Tuning a nanobody against the rhodanese domain of centrosomal protein of 41 kDa B

The starting design was a nanobody modelled across the N-terminal loop and nearby strands of the rhodanese domain of Xenopus laevis centrosomal protein of 41 kDa B. All structures and binding effects here were computed, not measured, and may be mistaken.

Target: EDCPFLLLDVRDRDSYDQCHIVGARNYPTAMLSRTMNPFTSEILEYRNAHGKIIILYDEDERIASQAATTMCERGFENLFMLSGGLKVISQKFPQGLT

Starting nanobody: QVQLVESGGGLVQAGGSLRLSCAASGSNISNSPMGWYRQAPGKERELVAAINELLGVRYYADSVKGRFTISRDNAKNTVYLQMNSLKPEDTAVYYCAAFENLRSASYWGQGTQVTVSS

Folding the sequences together gives this model.
């Protein structure tokens, strides 16, 4: 049984490699902006799937909100954003970061 | 190395309520998402509710929205499923699961039977 939550870090790869929420996948906005094949196979498996949701985050919400808007326009109905982004997690729950 | 133990199941009349508990022992899994699944005879196991406390996110299947509430008590390392307004269709074995690193379920409980009579 796959996890109900797919967590996407929409920052660039260098930021992701330096520190990210444990279990998050990196999905930089450059990938979302591609004309061909913007979505990974895993993202497509979660798109509007029963029992699954997609959660986006970045440092503070700015990039994640833009990504969420774009993905909603592309038909995603099960998107959520992490309130406060990575800044809140790093202050309140540093043990959830890698 | 984590064990999950469900409790709180039983026989209840339609319209009644039950509260299921999933106690975790072993390593602290308070940052791991937890889910409640159910399986009725002859049906596939289905996700009923899930919680990711770190992210402040909860999920509910459409069939239980407004009737079931998932919650977590991190001090007791326990996840609850409050089931209100129970229907015969809710009859199933209910399983608790944990998802380390947001991957496939890593740990499962043995299940607890919920039977709702009309």

Numbering is sequential along each chain, with no antibody scheme. The binder's CDR2 covered a hydrophobic patch including target F5, L7, I89 and F93. CDR3 ran along target E1 through P4 and reached R25, while framework Y37 and W108 rested against target E1.

The first mutant combined I to M at position 51, E to F at position 53 and L to Y at position 102, and its predicted affinity was higher. In CDR2, M51 only grazed target F5, as isoleucine had, and neither residue at 53 made steady contact. In CDR3, Y102 kept leucine's contacts with target C3, L7, G23 and R25 and added F5. The ring plausibly filled that patch better, though no swap was isolated. This became the current lead.

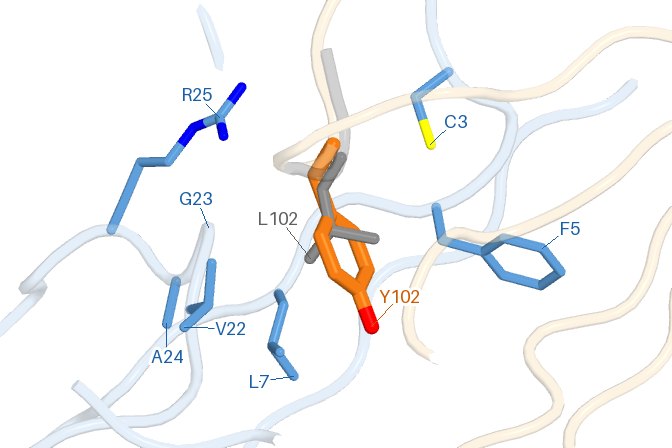
L to Y at position 102 near target C3, F5, L7 and R25, with the old side chain gray, the new one orange and target residues blue. Throughout, dashed lines are the polar contacts of just the one model drawn; only those that persist from model to model count as bonds in the text.

Pairing L to I at position 54 with F to W at position 99 was predicted to weaken binding. In CDR2, I54 touched target I89 and F93 just as leucine had. In CDR3, W99 stayed against target C3 and P4 but traded packing on D2 for hydrogen bonds to the E1 and D2 backbone, perhaps a poor exchange.

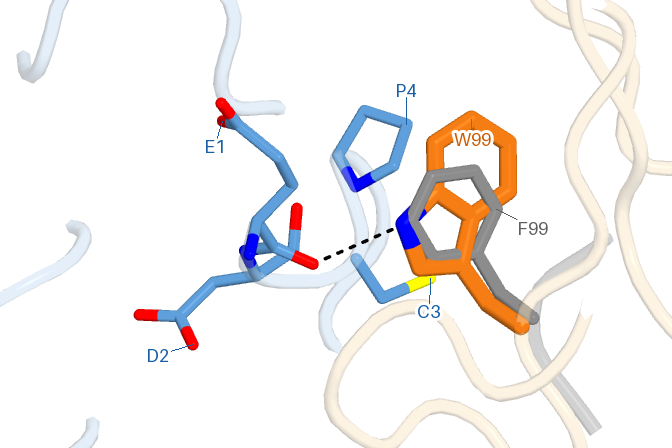
F to W at position 99, beside target E1 through P4.

With M back to I at position 51 and Y to D at position 102, predicted affinity was lower. Residue 51 still skimmed target F5. D102 retained target C3 and G23 but lost F5, L7 and the backbone hydrogen bond to R25. A short, charged side chain probably suited this greasy spot badly.

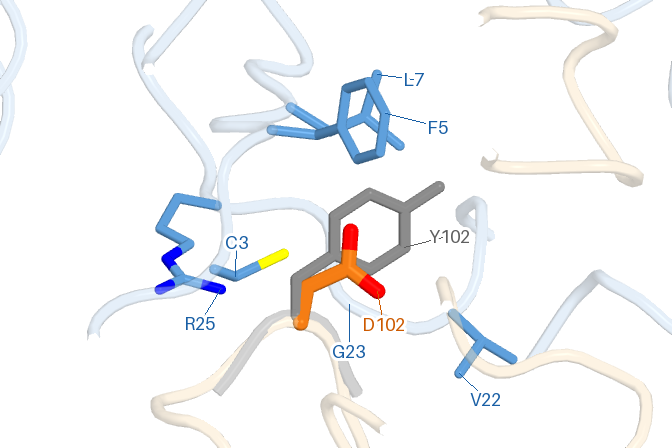
Y to D at position 102, with target C3, F5, L7 and R25.

The combination of L to F at position 54, Y to K at position 102 and S to L at position 104 was predicted to destabilize the complex greatly. F54 exchanged target I89 for G96 while keeping F93. Neither K102 nor L104 held steady contact, so CDR3 lost both the tyrosine's packing and the serine's hydrogen bond to target D2. Those losses probably outweighed a new salt bridge from binder R103 to target E42.

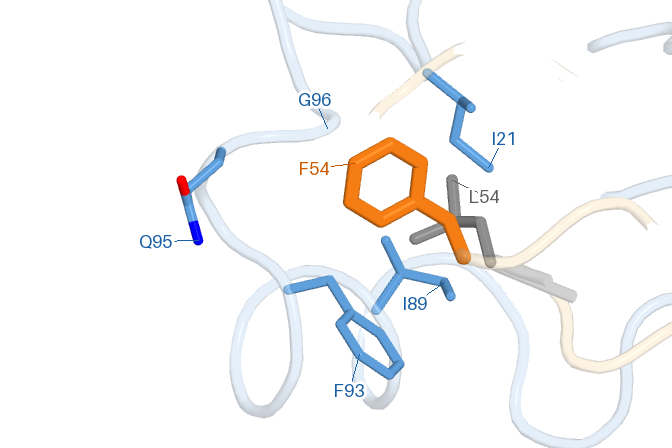
L to F at position 54, near target I89, F93 and G96.

On its own, F to W at position 99 made the nanobody less likely to bind, by the model. Tryptophan again gave up packing on target D2, this time hydrogen bonding only to the E1 backbone. The larger ring may have fitted the target's N-terminal loop less well.

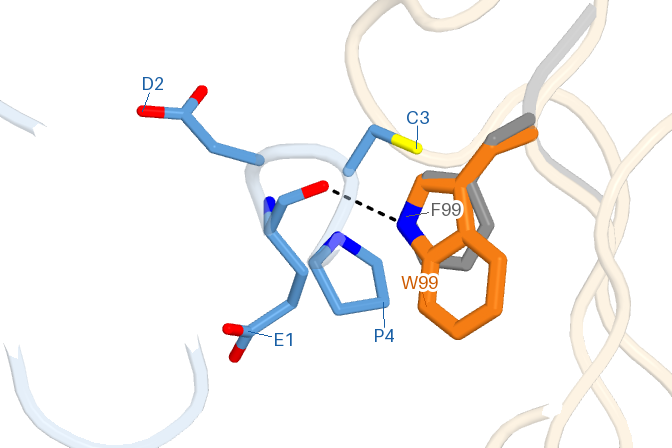
F to W at position 99, alongside target E1, D2, C3 and P4.

Swapping F to Y at position 99 lowered predicted affinity. Both rings lay against target D2, C3 and P4, so the contacts offered no explanation. Like tryptophan, tyrosine added bulk and a polar group, which this site may tolerate poorly.

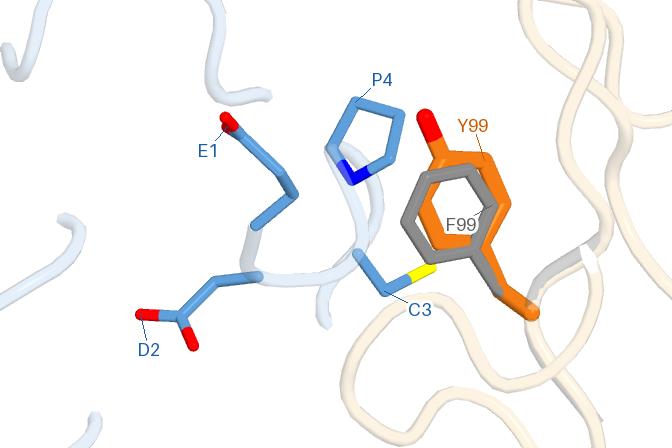
F to Y at position 99, against target D2, C3 and P4.

A mutant carrying N to I at position 52 and S to R at position 104 was predicted to bind more tightly. In CDR2, I52 put a hydrophobic side chain against target F5, where polar asparagine had been. R104 replaced serine's hydrogen bond to target D2 with packing and a salt bridge, a natural match for the acidic N-terminus. Either swap could have helped, and both entered the current lead.

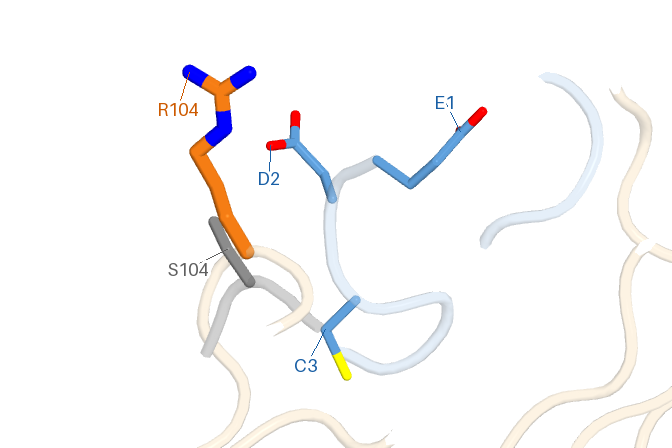
S to R at position 104, next to target E1, D2 and C3.

Predicted affinity was much lower after A to F at position 50 and Y to L at position 59, both in CDR2. F50 touched target P4 and F5 as alanine had, while L59 kept target I53 but lost F5 and G51. Binder P33 also left target C3, and binder V57 left F5, suggesting that the bulky ring crowded the interface.

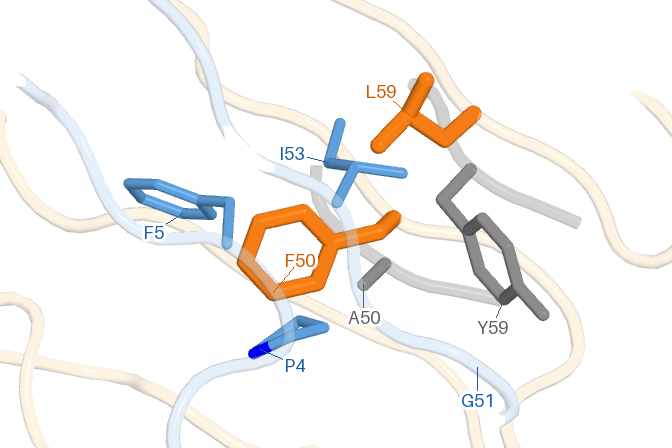
A to F at position 50 and Y to L at position 59, with target P4, F5, G51 and I53.

Made alone, L to I at position 54 was predicted to stabilize the complex. Leucine had by now been touching target F93 and Q95, and isoleucine kept only F93, while framework R45 picked up target E1. The local contacts did not explain the gain, but the result fitted tryptophan having been the liability in the earlier pairing. I54 joined the current lead.

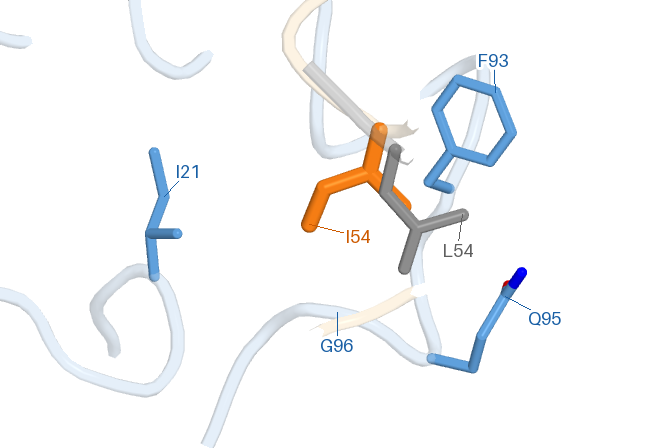
L to I at position 54, near target F93, Q95 and G96.

Together, F to D at position 53, Y to R at position 102 and R to I at position 104 made binding far less likely, by the model. The mutant could not be placed reliably, so its contacts were unknown. The swaps removed a ring that had settled against target F93, the tyrosine on F5 and L7, and the charge paired with D2, and any of these losses could have mattered.

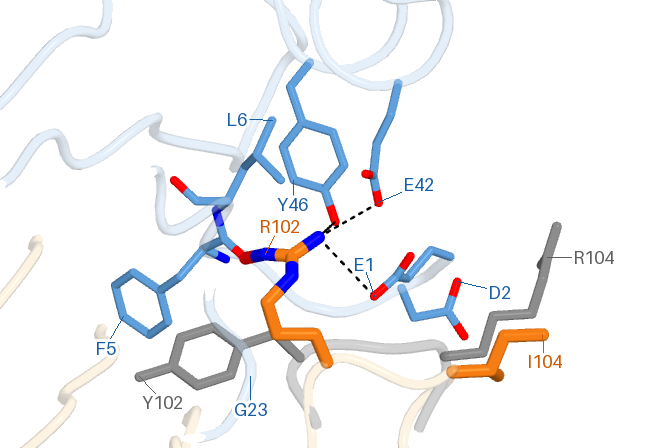
Y to R at position 102 and R to I at position 104, with target E1, D2, F5 and G23.

For M to W at position 51, predicted affinity was far lower. Both residues only brushed target F5, and the loss of binder R45's contact with target E1 explained little. Tryptophan may have been too large for the nanobody's own packing beneath CDR2.

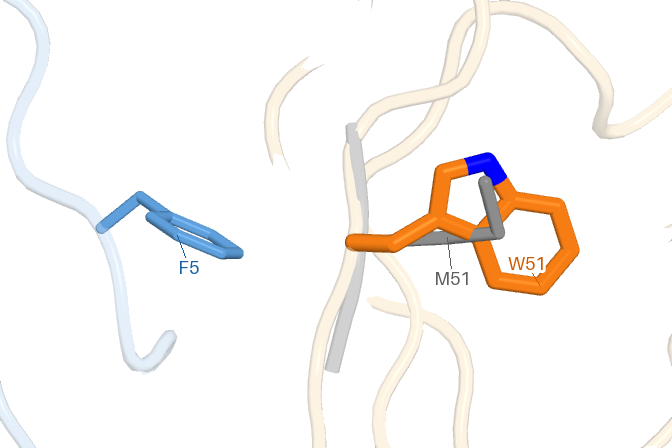
M to W at position 51, with target F5.

The next mutant had I to L at position 29, F to Y at position 99 and Y to F at position 102, and was predicted to bind much more weakly. Residue 29 in CDR1 stayed off the target, and both CDR3 rings kept their partners. Elsewhere, binder N31 lost its hydrogen bond to the target Q95 backbone, and binder A50 left target P4. Y99 had already been unfavorable alone, but the size of this drop had no clear cause.

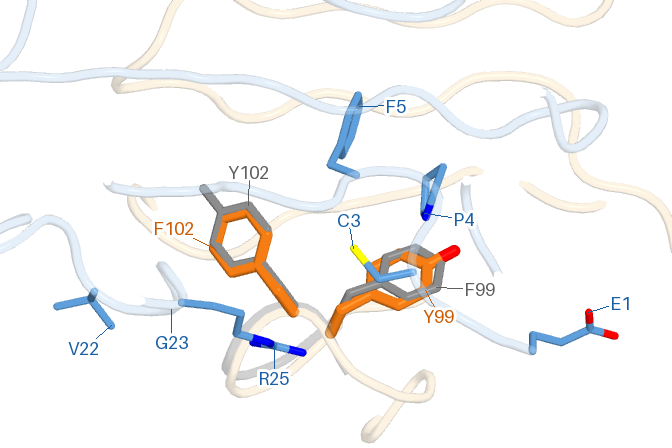
Y to F at position 102 and F to Y at position 99, with target C3, P4, F5 and R25.

Combining N to A at position 101 with Y to F at position 102 was predicted to destabilize the complex. A101 preserved its backbone hydrogen bond to target R25. F102 packed like tyrosine but lost its own backbone bond to R25. Since F102 had kept that bond in the previous mutant, the missing hydroxyl was not clearly responsible.

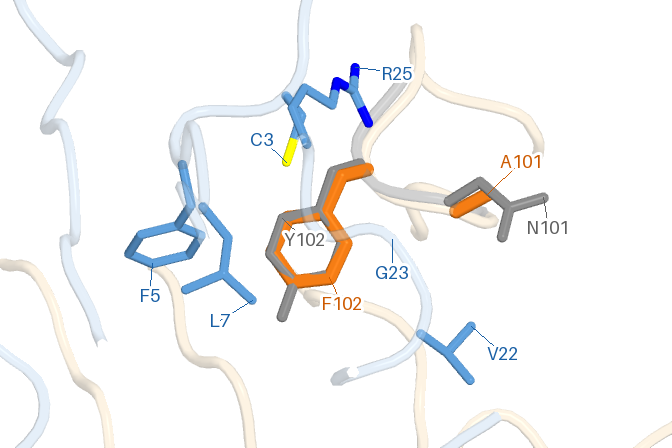
Y to F at position 102 and N to A at position 101, near target F5, L7, V22 and R25.

The swaps I to F at position 52 and Y to G at position 102 gave a lower predicted affinity. F52 reached target L7 as well as F5. G102 kept the backbone hydrogen bond to target R25 but had no side chain to cover C3, F5, L7 and G23, probably leaving that patch underfilled.

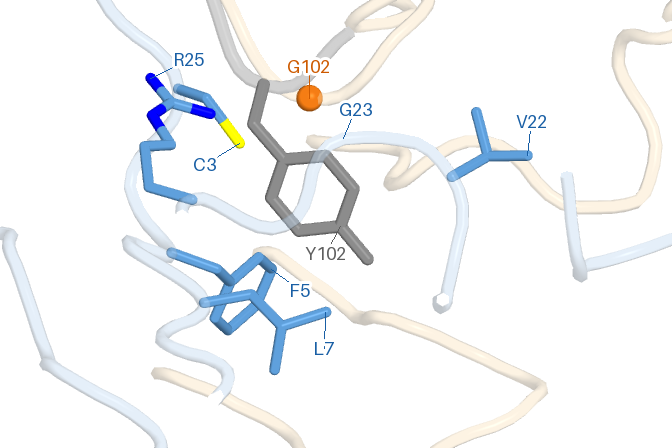
Y to G at position 102, with target C3, F5, L7, G23 and R25.

Changing I to L at position 52 was predicted to weaken binding sharply. Leucine still met target F5, while binder I54 gained target G96 and binder R45 lost target E1. Such small shifts hardly accounted for the result. Hydrophobicity alone was apparently insufficient, and isoleucine's branching near the backbone may have mattered.

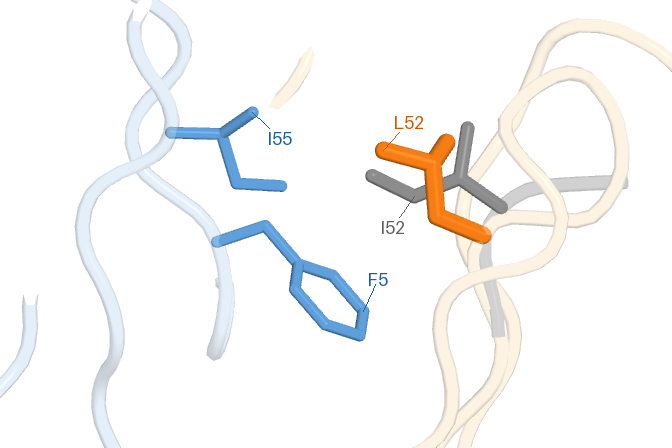
I to L at position 52, beside target F5 and I55.

With N to S at position 31, L to Y at position 55 and Y to V at position 102, the model found binding far less likely. No trustworthy arrangement emerged, leaving the new contacts unknown. In the current lead, N31 had hydrogen bonded to the target Q95 backbone, and binder L55 had nestled among target L7, I21, L82 and I89. Tyrosine may have overfilled that pocket, though the smaller residues at 31 and 102 could also have contributed.

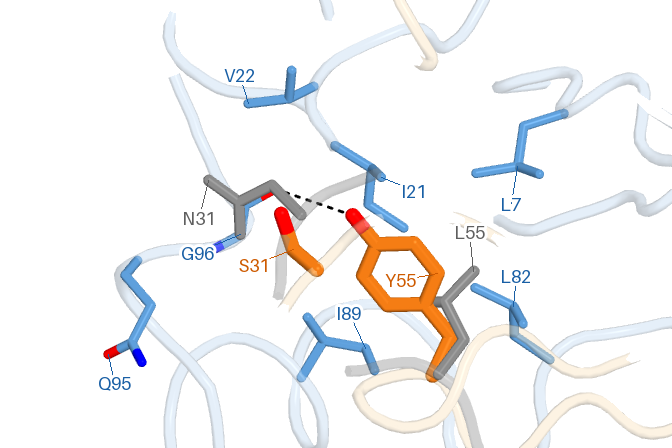
L to Y at position 55 and N to S at position 31, with target L7, I21, L82, I89 and Q95.

The best design overall carried M51, I52, F53, I54, Y102 and R104. It was predicted to bind far more tightly than the start, with a confidently modelled interface.

Final nanobody: QVQLVESGGGLVQAGGSLRLSCAASGSNISNSPMGWYRQAPGKERELVAAMIFILGVRYYADSVKGRFTISRDNAKNTVYLQMNSLKPEDTAVYYCAAFENYRRASYWGQGTQVTVSS

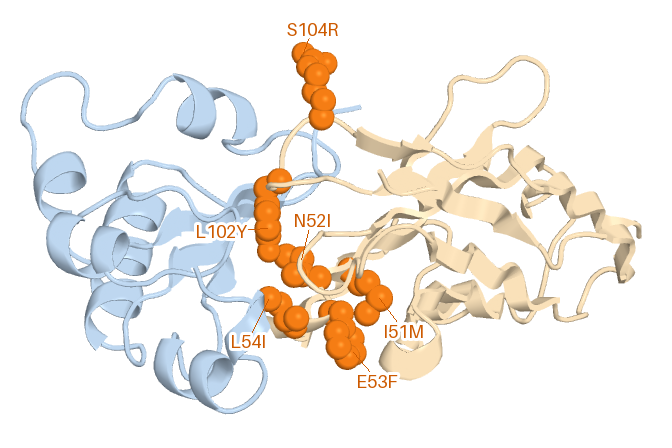
The whole final complex, with the target pale blue, the binder pale orange and side chains that differ from the start as orange spheres.

For this target, the predictions favored closely fitted hydrophobic side chains around F5, L7 and F93, and positive charge by the acidic N-terminus. On the binder, that meant Y102 over target C3, F5 and L7, I52 against F5, I54 against F93, and F99 along D2 through P4. R104 and R45 formed salt bridges with target D2 and E1. Single swaps directly supported I52 over leucine, I54 over leucine, F99 over tyrosine or tryptophan, and M51 over tryptophan. Support for Y102, R104, F53 and the original A50, L55 and Y59 came only from combined swaps. The predictions discouraged extra bulk at 51 and 99 and, less certainly, bulk at 50 and 55 or a charged or small residue at 102.